# An antibody Fv against proteic killer suppression protein

The surface covered here belongs to proteic killer suppression protein from Pseudomonadota. It takes in an alanine-rich helix with charged residues along it, a neighbouring short helix, nearby loops and the N-terminus.

Target: MIVSFRHKGLEILYRTGSARGVQAAHASKLNRILAALDAAATATELNQPGYKLHPLKGGLRGHWSVWVSGNWRVTFRFVGADVELVDYQHYH

Starting Fv: VH: QVQLVQSGAEVKKPGASVKVSCKASGYTFDILHIHWVRQAPGQRLEWMGWINTLFGVTKYSQKFQGRVTITRDTSASTAYMELSSLRSEDTAVYYCAGTGYNRELGRALGYWGQGTLVTVSS VL: DIQMTQSPSTLSASVGDRVTITCRASQSISSRLAWYQQKPGKAPKLLIYDASSLQSGVPSRFSGSGSGTEFTLTISSLQPDDFATYYCQQVRSSPHTFGQGTKVEIK

Computed backbone of the complex, before any changes:
């Protein structure tokens, strides 16, 4: 279950359905990622075609990434069955 | 508005299987999570399992593991619950329920089907 | 599995009474608890989610409180429409277990 966010626009989408803080073209896939994270017990449940699940290194060690579109990702960390620090970010 | 409409009542003999359908409307099915809950006459609500309709990932109560199968057909916006090796104590009303789009509800079940009575008798 | 224990199992009350139903979890569920109302022959209806948040369309005489292992549903002034069976459900971890129910009857 998702318990915290780093990205305020994504948190607004999660709590209210408003896409005002995210790219409109991403809103459908972001909603699907959020629904999956909220129900998931482990990160591997997001290992699906088109999601490009992979673990992160360095400062985000222990976090995972899933692909949204282009250079955009959703990143997160599992603690038990909870999902923390959900973020929506652009990579170079 | 989300609506969950279930298939009709069924009468089965011991040892048979039953498959109950749950058709969702009002929202995109691929972001609904469908739970199955049963209630024997005069008894408590009993959680059986659920499916993530986007990925088809399921979780079952250990009590029903090996006898219950939850599936979905995204093109028909329908979830299914199949219970095998039926016994008389499986006589119950079977509900499908969902959280819908509103993630403010957490995992609480805001939407319920009308229920499907399954009677197991010889 | 997290076990949910409701008390009382049956409660007799009059219209206008303050009604309190308790629910205890066998281990901490944080605030991950829902309350439902069920009338005979009907599907359950969600009243309270996240322990204390009122579902849309539910009268304000219903309230929920608690966290951790102890939770309370309160009806501040019982109405004729409130005679029903009430269930708590933990939604912290699978299986999402229900309490055994509390039947609220006319005294």
């Amino acid at each position: 279950m998702i318990v915290s966010f780093r990205h305020k626009g994504l948190e607004i989408l999660y709590r209210t359905g408003s896409a005002r803080g995210v790219q409109a073209a991403h809103a459908s896939k972001l909603n699907r990622i959020l629904a999956a994270l909220d129900a998931a017990a482990t990160a591997t449940e997001l290992n699906q075609p088109g999601y490009k699940l992979h673990p992160l290194k360095g400062g985000l060690r222990g976090h995972w990434s899933v692909w949204v579109s282009g250079n955009w990702r959703v990143t997160f960390r599992f603690v038990g069955a909870d999902v923390e620090l959900v973020d929506y970010q652009h990579y170079h | 508005q989300v609506q969950l409409v279930q298939s009709g009542a069924e009468v089965k003999k011991p040892g048979a299987s039953v498959k109950v359908s749950c058709k969702a409307s009002g929202y995109t099915f691929d972001i609904l999570h469908i739970h199955w809950v049963r209630q024997a006459p005069g008894q408590r609500l009993e959680w059986m399992g659920w499916i993530n309709t986007l990925f088809g990932v399921t979780k079952y109560s250990q009590k029903f593991q090996g006898r219950v199968t939850i599936t979905r057909d995204t093109s028909a916006s329908t979830a299914y619950m199949e219970l095998s090796s039926l016994r008389s104590e499986d006589t119950a009303v079977y509900y499908c329920a969902g959280t819908g789009y509103n993630r403010e509800l957490g995992r609480a079940l805001g939407y319920w089907g009308q229920g499907t009575l399954v009677t197991v008798s010889s | 599995d997290i076990q949910m224990t409701q008390s009382p199992s049956t409660l007799s009350a009059s219209v206008g009474d303050r009604v309190t139903i308790t629910c205890r979890a066998s281990q901490s569920i944080s605030s991950r608890l829902a309350w439902y109302q069920q009338k005979p022959g009907k599907a359950p209806k969600l009243l309270i989610y996240d322990a204390s948040s009122l579902q849309s369309g539910v009268p304000s005489r219903f309230s929920g409180s608690g966290s951790g292992t102890e939770f309370t549903l309160t009806i501040s002034s019982l109405q004729p429409d409130d005679f029903a069976t009430y269930y708590c459900q933990q939604v912290r971890s699978s299986p999402h277990t229900f309490g055994q129910g509390t039947k609220v009857e006319i005294k």

Every structure and binding outcome below comes from computation, not measurement. Numbering runs sequentially along each chain. Antibody residues are marked VH or VL; unmarked residues belong to the target. Each mutant is compared with the parent, the best design so far.

## CDR-H1 and the target's Arg32

Problem: With VH I31L, does the binder become less sticky?

Solution: No, it is predicted to become much stickier, and this mutant becomes the parent. VH Ile31 packs against Arg32; leucine also reaches Asn31. Branching farther from the backbone probably suits this helix face, even though VH Lys59 loses a hydrogen bond to Ala39's backbone.

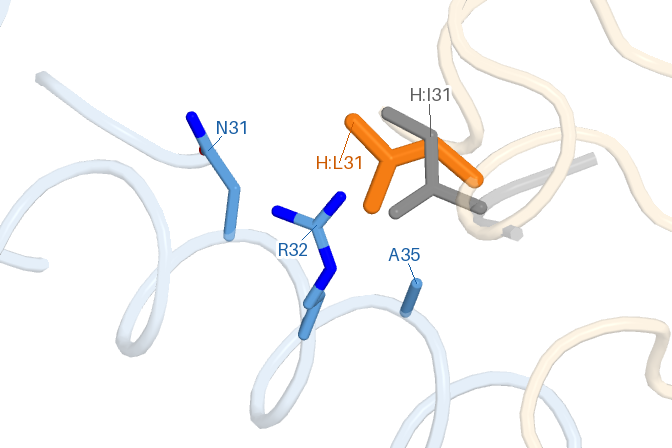
VH I31L beside Asn31, Arg32 and Ala35, with the old side chain gray, the new orange and target residues blue. Only one of the repeated predictions is pictured each time, with dashes for its possible hydrogen bonds; the text counts only contacts that most of the models share.

Problem: Is VH D30E with VL R32Y an upgrade?

Solution: No, a severe predicted downgrade. In the parent, VH Asp30 forms a salt bridge with Arg32, and VL Arg32 rests against Met1. The mutant cannot be placed reliably. Glutamate's extra length may spoil the bridge, but neither change is tested alone.

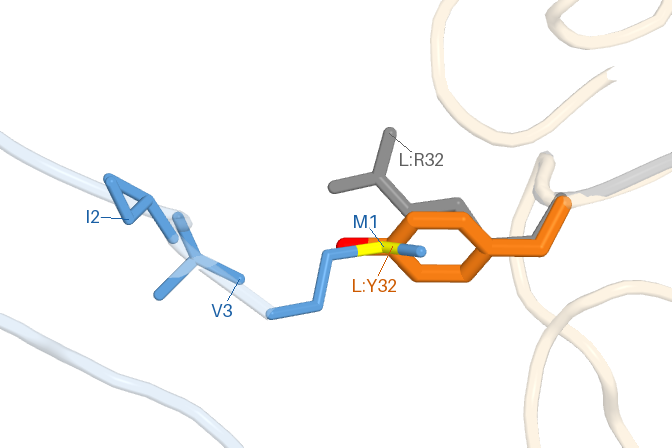
VL R32Y near Met1, Ile2 and Val3, overlaid on the parent's pose.

Problem: If we make VH D30N/Y101F/R107H, do we lose affinity?

Solution: Yes, predicted affinity falls steeply, and no trustworthy pose emerges. Three polar interactions are at stake: VH Asp30's salt bridge, VH Tyr101's hydrogen bond to Asn31, and VH Arg107's to the Asp38 backbone. Any could contribute.

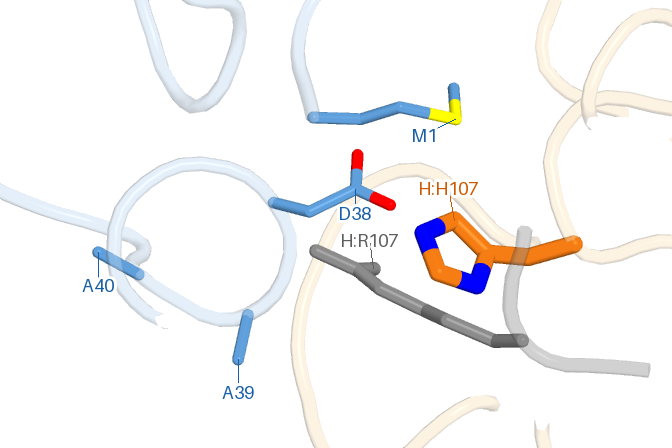
VH R107H near Met1, Asp38 and Ala39.

## CDR-H3 and its neighbouring loops

Problem: True or false: VH N102S/R103H binds less tightly than the parent.

Solution: False; modelled binding is roughly equal, so the parent stays. VH residue 102 only grazes Tyr14 either way. VH His103 gives up arginine's hydrogen bond to Asn31 but still engages Tyr14 and adds packing against Arg15, perhaps an even trade.

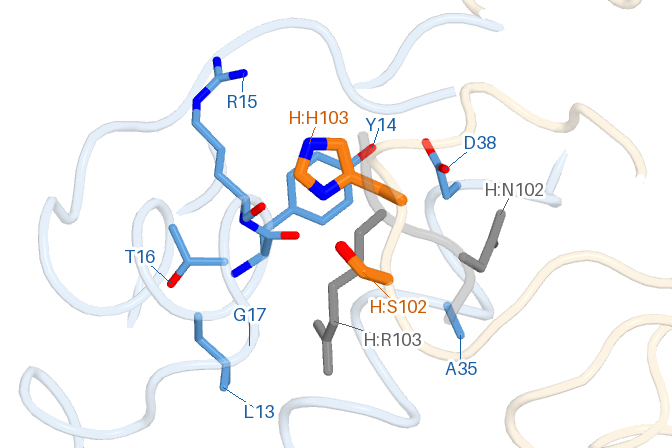
VH N102S/R103H near Tyr14 and Arg15.

Problem: Would VH H33Q/G106K be a step backward?

Solution: No, a predicted step forward, and both changes are kept. VH Gln33 still packs against Ala39 but loses histidine's packing and backbone hydrogen bond at Ala35. VH Lys106 reaches Met1, where glycine has no lasting contact. That added surface may outweigh the loss.

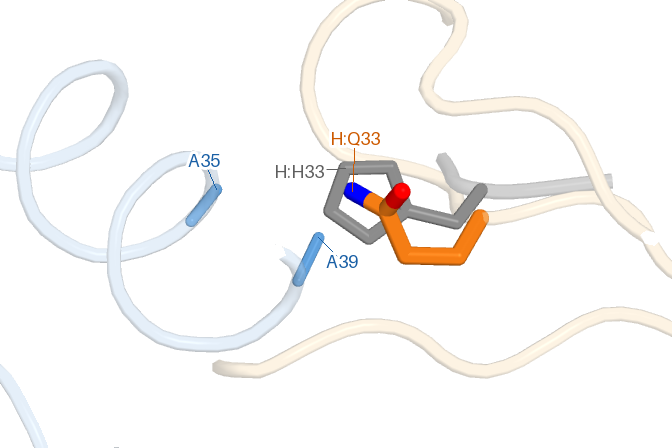
VH H33Q beside Ala35 and Ala39.

Problem: How does VH V57L/Y101I with VL R32Y look for binding?

Solution: Promising: computed binding improves, giving a new parent. VH Leu57 packs against Ala40 and Glu45, beyond valine's light touch. VH Ile101 surrenders tyrosine's broad packing and Asn31 hydrogen bond, while VH Asn102 gains a bond to Tyr14. VL Tyr32 keeps Met1 but drops a salt bridge to Asp82. Its presence here points suspicion toward VH D30E in the earlier pair.

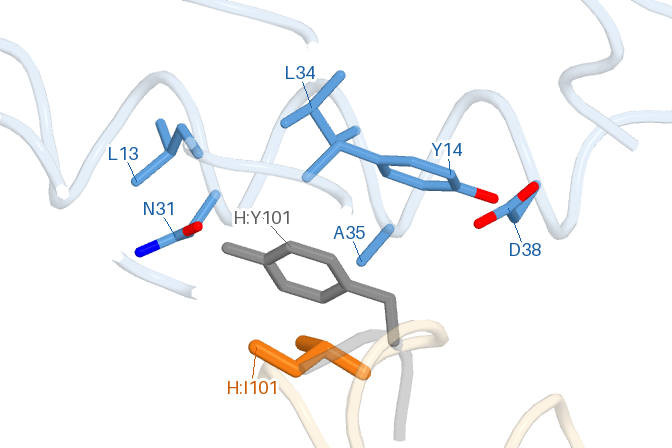
VH Y101I near Tyr14, Asn31, Leu34 and Ala35.

Problem: With VH L31G/L57G, does the binder become less sticky?

Solution: Yes, far less sticky by prediction, with no dependable pose. These leucines cover Arg32 and Ala40/Glu45, respectively. Glycine offers no side chain and loosens loops, so both packing and rigidity may suffer.

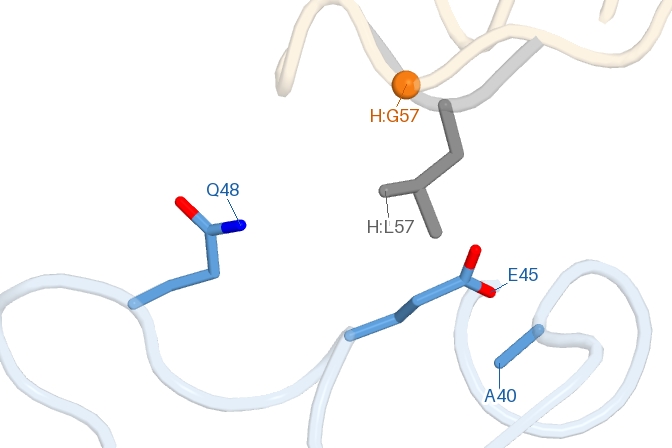
VH L57G near Ala40, Glu45 and Gln48, overlaid on the parent's pose.

Problem: Is VH D30L/R103Y an upgrade?

Solution: No, a large predicted downgrade. The pose shifts, the salt bridge disappears, and VH Leu31 leaves Arg32. VH Tyr103 retains only Tyr14 from arginine's broad contacts. Every mutant replacing VH Asp30 has fared badly, which implicates its bridge without isolating it.

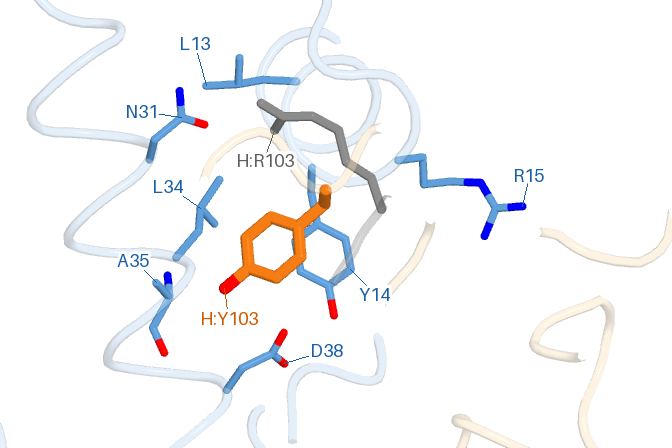
VH R103Y near Tyr14, Arg15 and Asn31.

## CDR-H2, CDR-H3 and the alanine patch

Problem: If we make VH N52L/E104G, do we lose affinity?

Solution: No, we are predicted to gain it, and both changes carry forward. VH Asn52 packs only against Ala39, whereas leucine spans Ala35, Ala36 and Ala39, a natural match for their methyl groups. VH Glu104 has no stable contact; glycine forms a backbone-to-backbone hydrogen bond with Arg15, perhaps through greater flexibility. Either change could help.

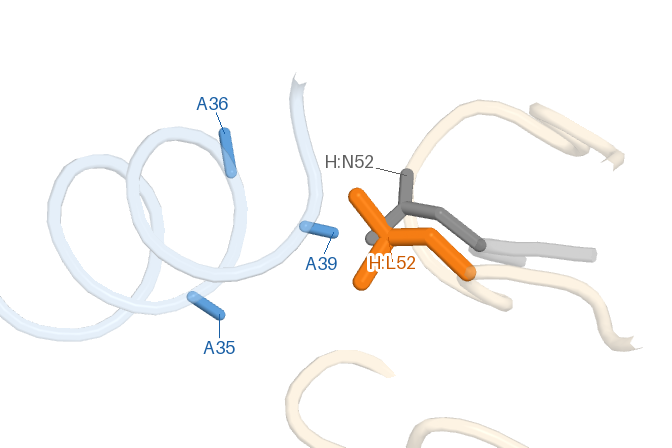
VH N52L over Ala35, Ala36 and Ala39.

Problem: True or false: VH F55Q/L57Y binds less tightly than the parent.

Solution: True, it is expected to bind far less tightly, and its placement is uncertain. The parent's VH Phe55 lies against Ala36, Gln48 and Tyr51, a fit polar glutamine may not reproduce. Tyrosine may also be awkward where VH Leu57 meets Glu45.

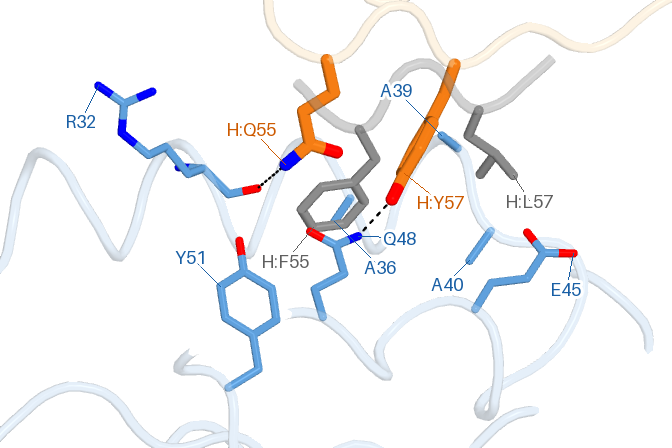
VH F55Q/L57Y near Ala36, Glu45, Gln48 and Tyr51.

Problem: Would VH I34V/R103L/R107K be a step backward?

Solution: No, the prediction is more like standing still, and the parent remains. VH residue 34 stays off the target, and VH residue 103 merely brushes Arg15 before and after. VH Lys107 keeps Met1 and adds a hydrogen bond to Asp38's backbone, while VH Leu52 loses Ala36.

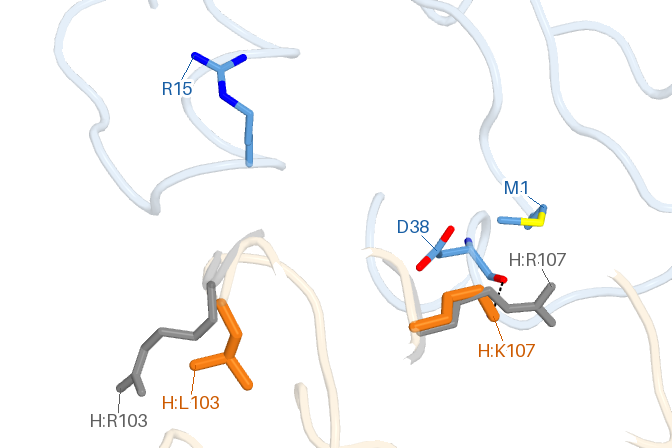
VH R103L/R107K near Met1, Arg15 and Asp38.

Problem: How does VH L52V/F55L/L57Y look for binding?

Solution: Poor; modelled binding deteriorates sharply. VH Val52 loses Ala35 and Ala36, VH Leu55 misses Tyr51, and VH Tyr57 simply keeps Glu45. VH Trp50 also leaves Ala39. Hydrophobic side chains apparently need enough reach to cover this patch.

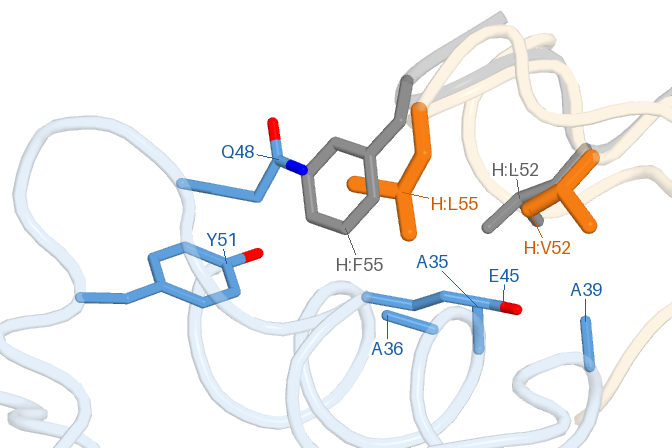
VH L52V/F55L near Ala35, Ala36, Ala39 and Tyr51.

## The helix face and the N-terminus

Problem: With VH T28N/T53P/R107K, does the binder become less sticky?

Solution: No, it is computed to be stickier and becomes the parent. VH Lys107 again bonds to Asp38's backbone, though that change previously accompanied no gain. Neither VH Asn28 nor VH Pro53 holds the target, so direct contacts explain little. Proline might reshape CDR-H2: VH Leu57 gains Ala39 and Ala40, although VH Leu52 loses Ala36.

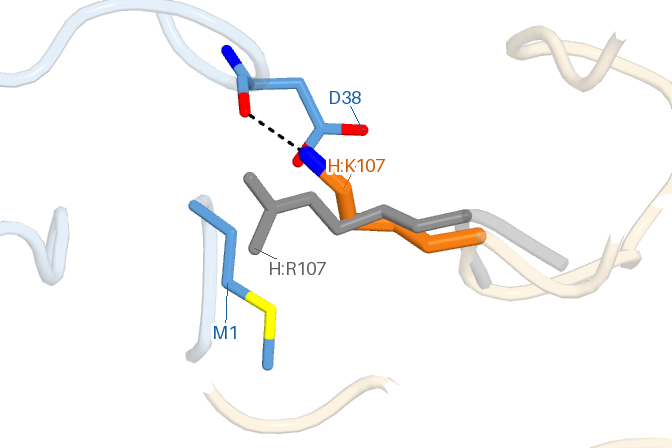
VH R107K beside Met1 and Asp38.

Problem: Is VH L31Y/Q33R with VL Y32R an upgrade?

Solution: No, a major predicted downgrade, without a credible pose. VH Leu31 fits against Asn31, Arg32 and Ala35, and VH Gln33 skims Asp38 and Ala39, so larger residues may crowd the helix. VL Arg32, replacing tyrosine at Met1, is tolerated in earlier parents and seems less suspect.

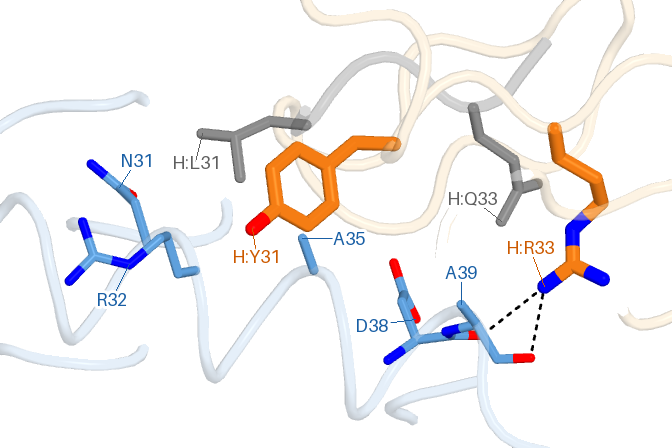
VH L31Y/Q33R near Asn31, Arg32, Ala35 and Asp38.

Problem: If we make VH Q33L/L52K, do we lose affinity?

Solution: Yes, predicted affinity drops heavily, and the pose is unresolved. Lysine brings charge to where VH Leu52 covers Ala35 and Ala39, plausibly a costly burial. Replacing the lightly contacting VH Gln33 may contribute too.

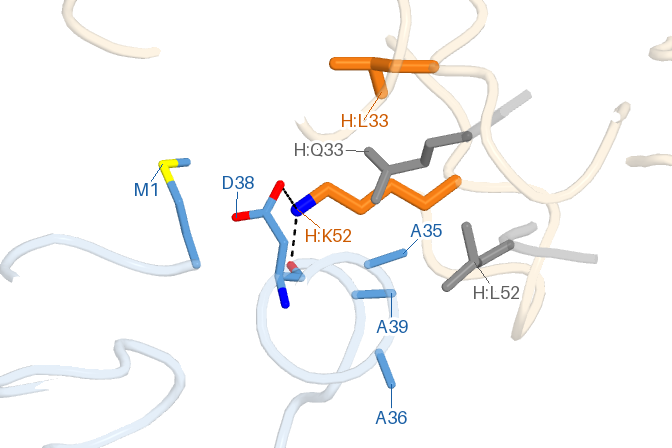
VH Q33L/L52K near Ala35, Asp38 and Ala39.

Problem: True or false: VH L52V with VL R92P binds less tightly than the parent.

Solution: True, modelled binding is much weaker. Valine again misses Ala35, and proline forfeits VL Arg92's packing against Met1 and salt bridge to Asp82. VH Leu31 and VH Leu57 lose alanine contacts as well. Both changes are plausible causes.

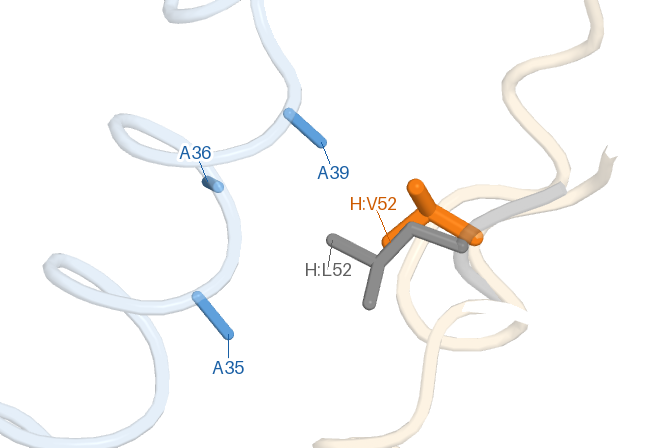
VH L52V beside Ala35, Ala36 and Ala39.

## What this surface asks for

The best design carries VH T28N/I31L/H33Q/N52L/T53P/V57L/Y101I/E104G/G106K/R107K and VL R32Y. It is predicted to bind far better than the start, with a confidently modelled interface.

Final Fv: VH: QVQLVQSGAEVKKPGASVKVSCKASGYNFDLLQIHWVRQAPGQRLEWMGWILPLFGLTKYSQKFQGRVTITRDTSASTAYMELSSLRSEDTAVYYCAGTGINRGLKKALGYWGQGTLVTVSS VL: DIQMTQSPSTLSASVGDRVTITCRASQSISSYLAWYQQKPGKAPKLLIYDASSLQSGVPSRFSGSGSGTEFTLTISSLQPDDFATYYCQQVRSSPHTFGQGTKVEIK

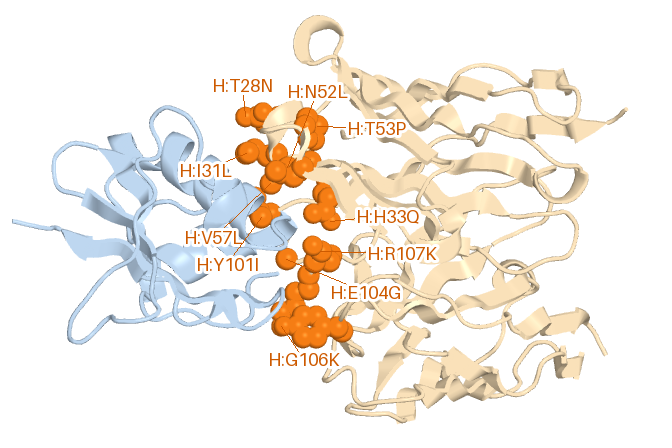
The final complex, with the target pale blue, the binder pale orange and changed side chains as orange spheres.

The predictions favor hydrophobic coverage of the alanine-rich helix: leucines at VH 31, 52 and 57, with VH Phe55 reaching Tyr51. Only VH Leu31 is tested alone, so the other preferences are inferences.

Around that core, they favor VH Asp30 paired with Arg32, VL Arg92 paired with Asp82, and VH Lys107 and VL Tyr32 against Met1. CDR-H3 meets the Leu13–Arg15 backbone through VH residues 102 to 104, where glycine suits 104 and 103 accepts several side chains.

They argue against replacing VH Asp30, trimming the hydrophobic side chains, crowding the helix with bulkier ones, or putting charge on the alanine patch.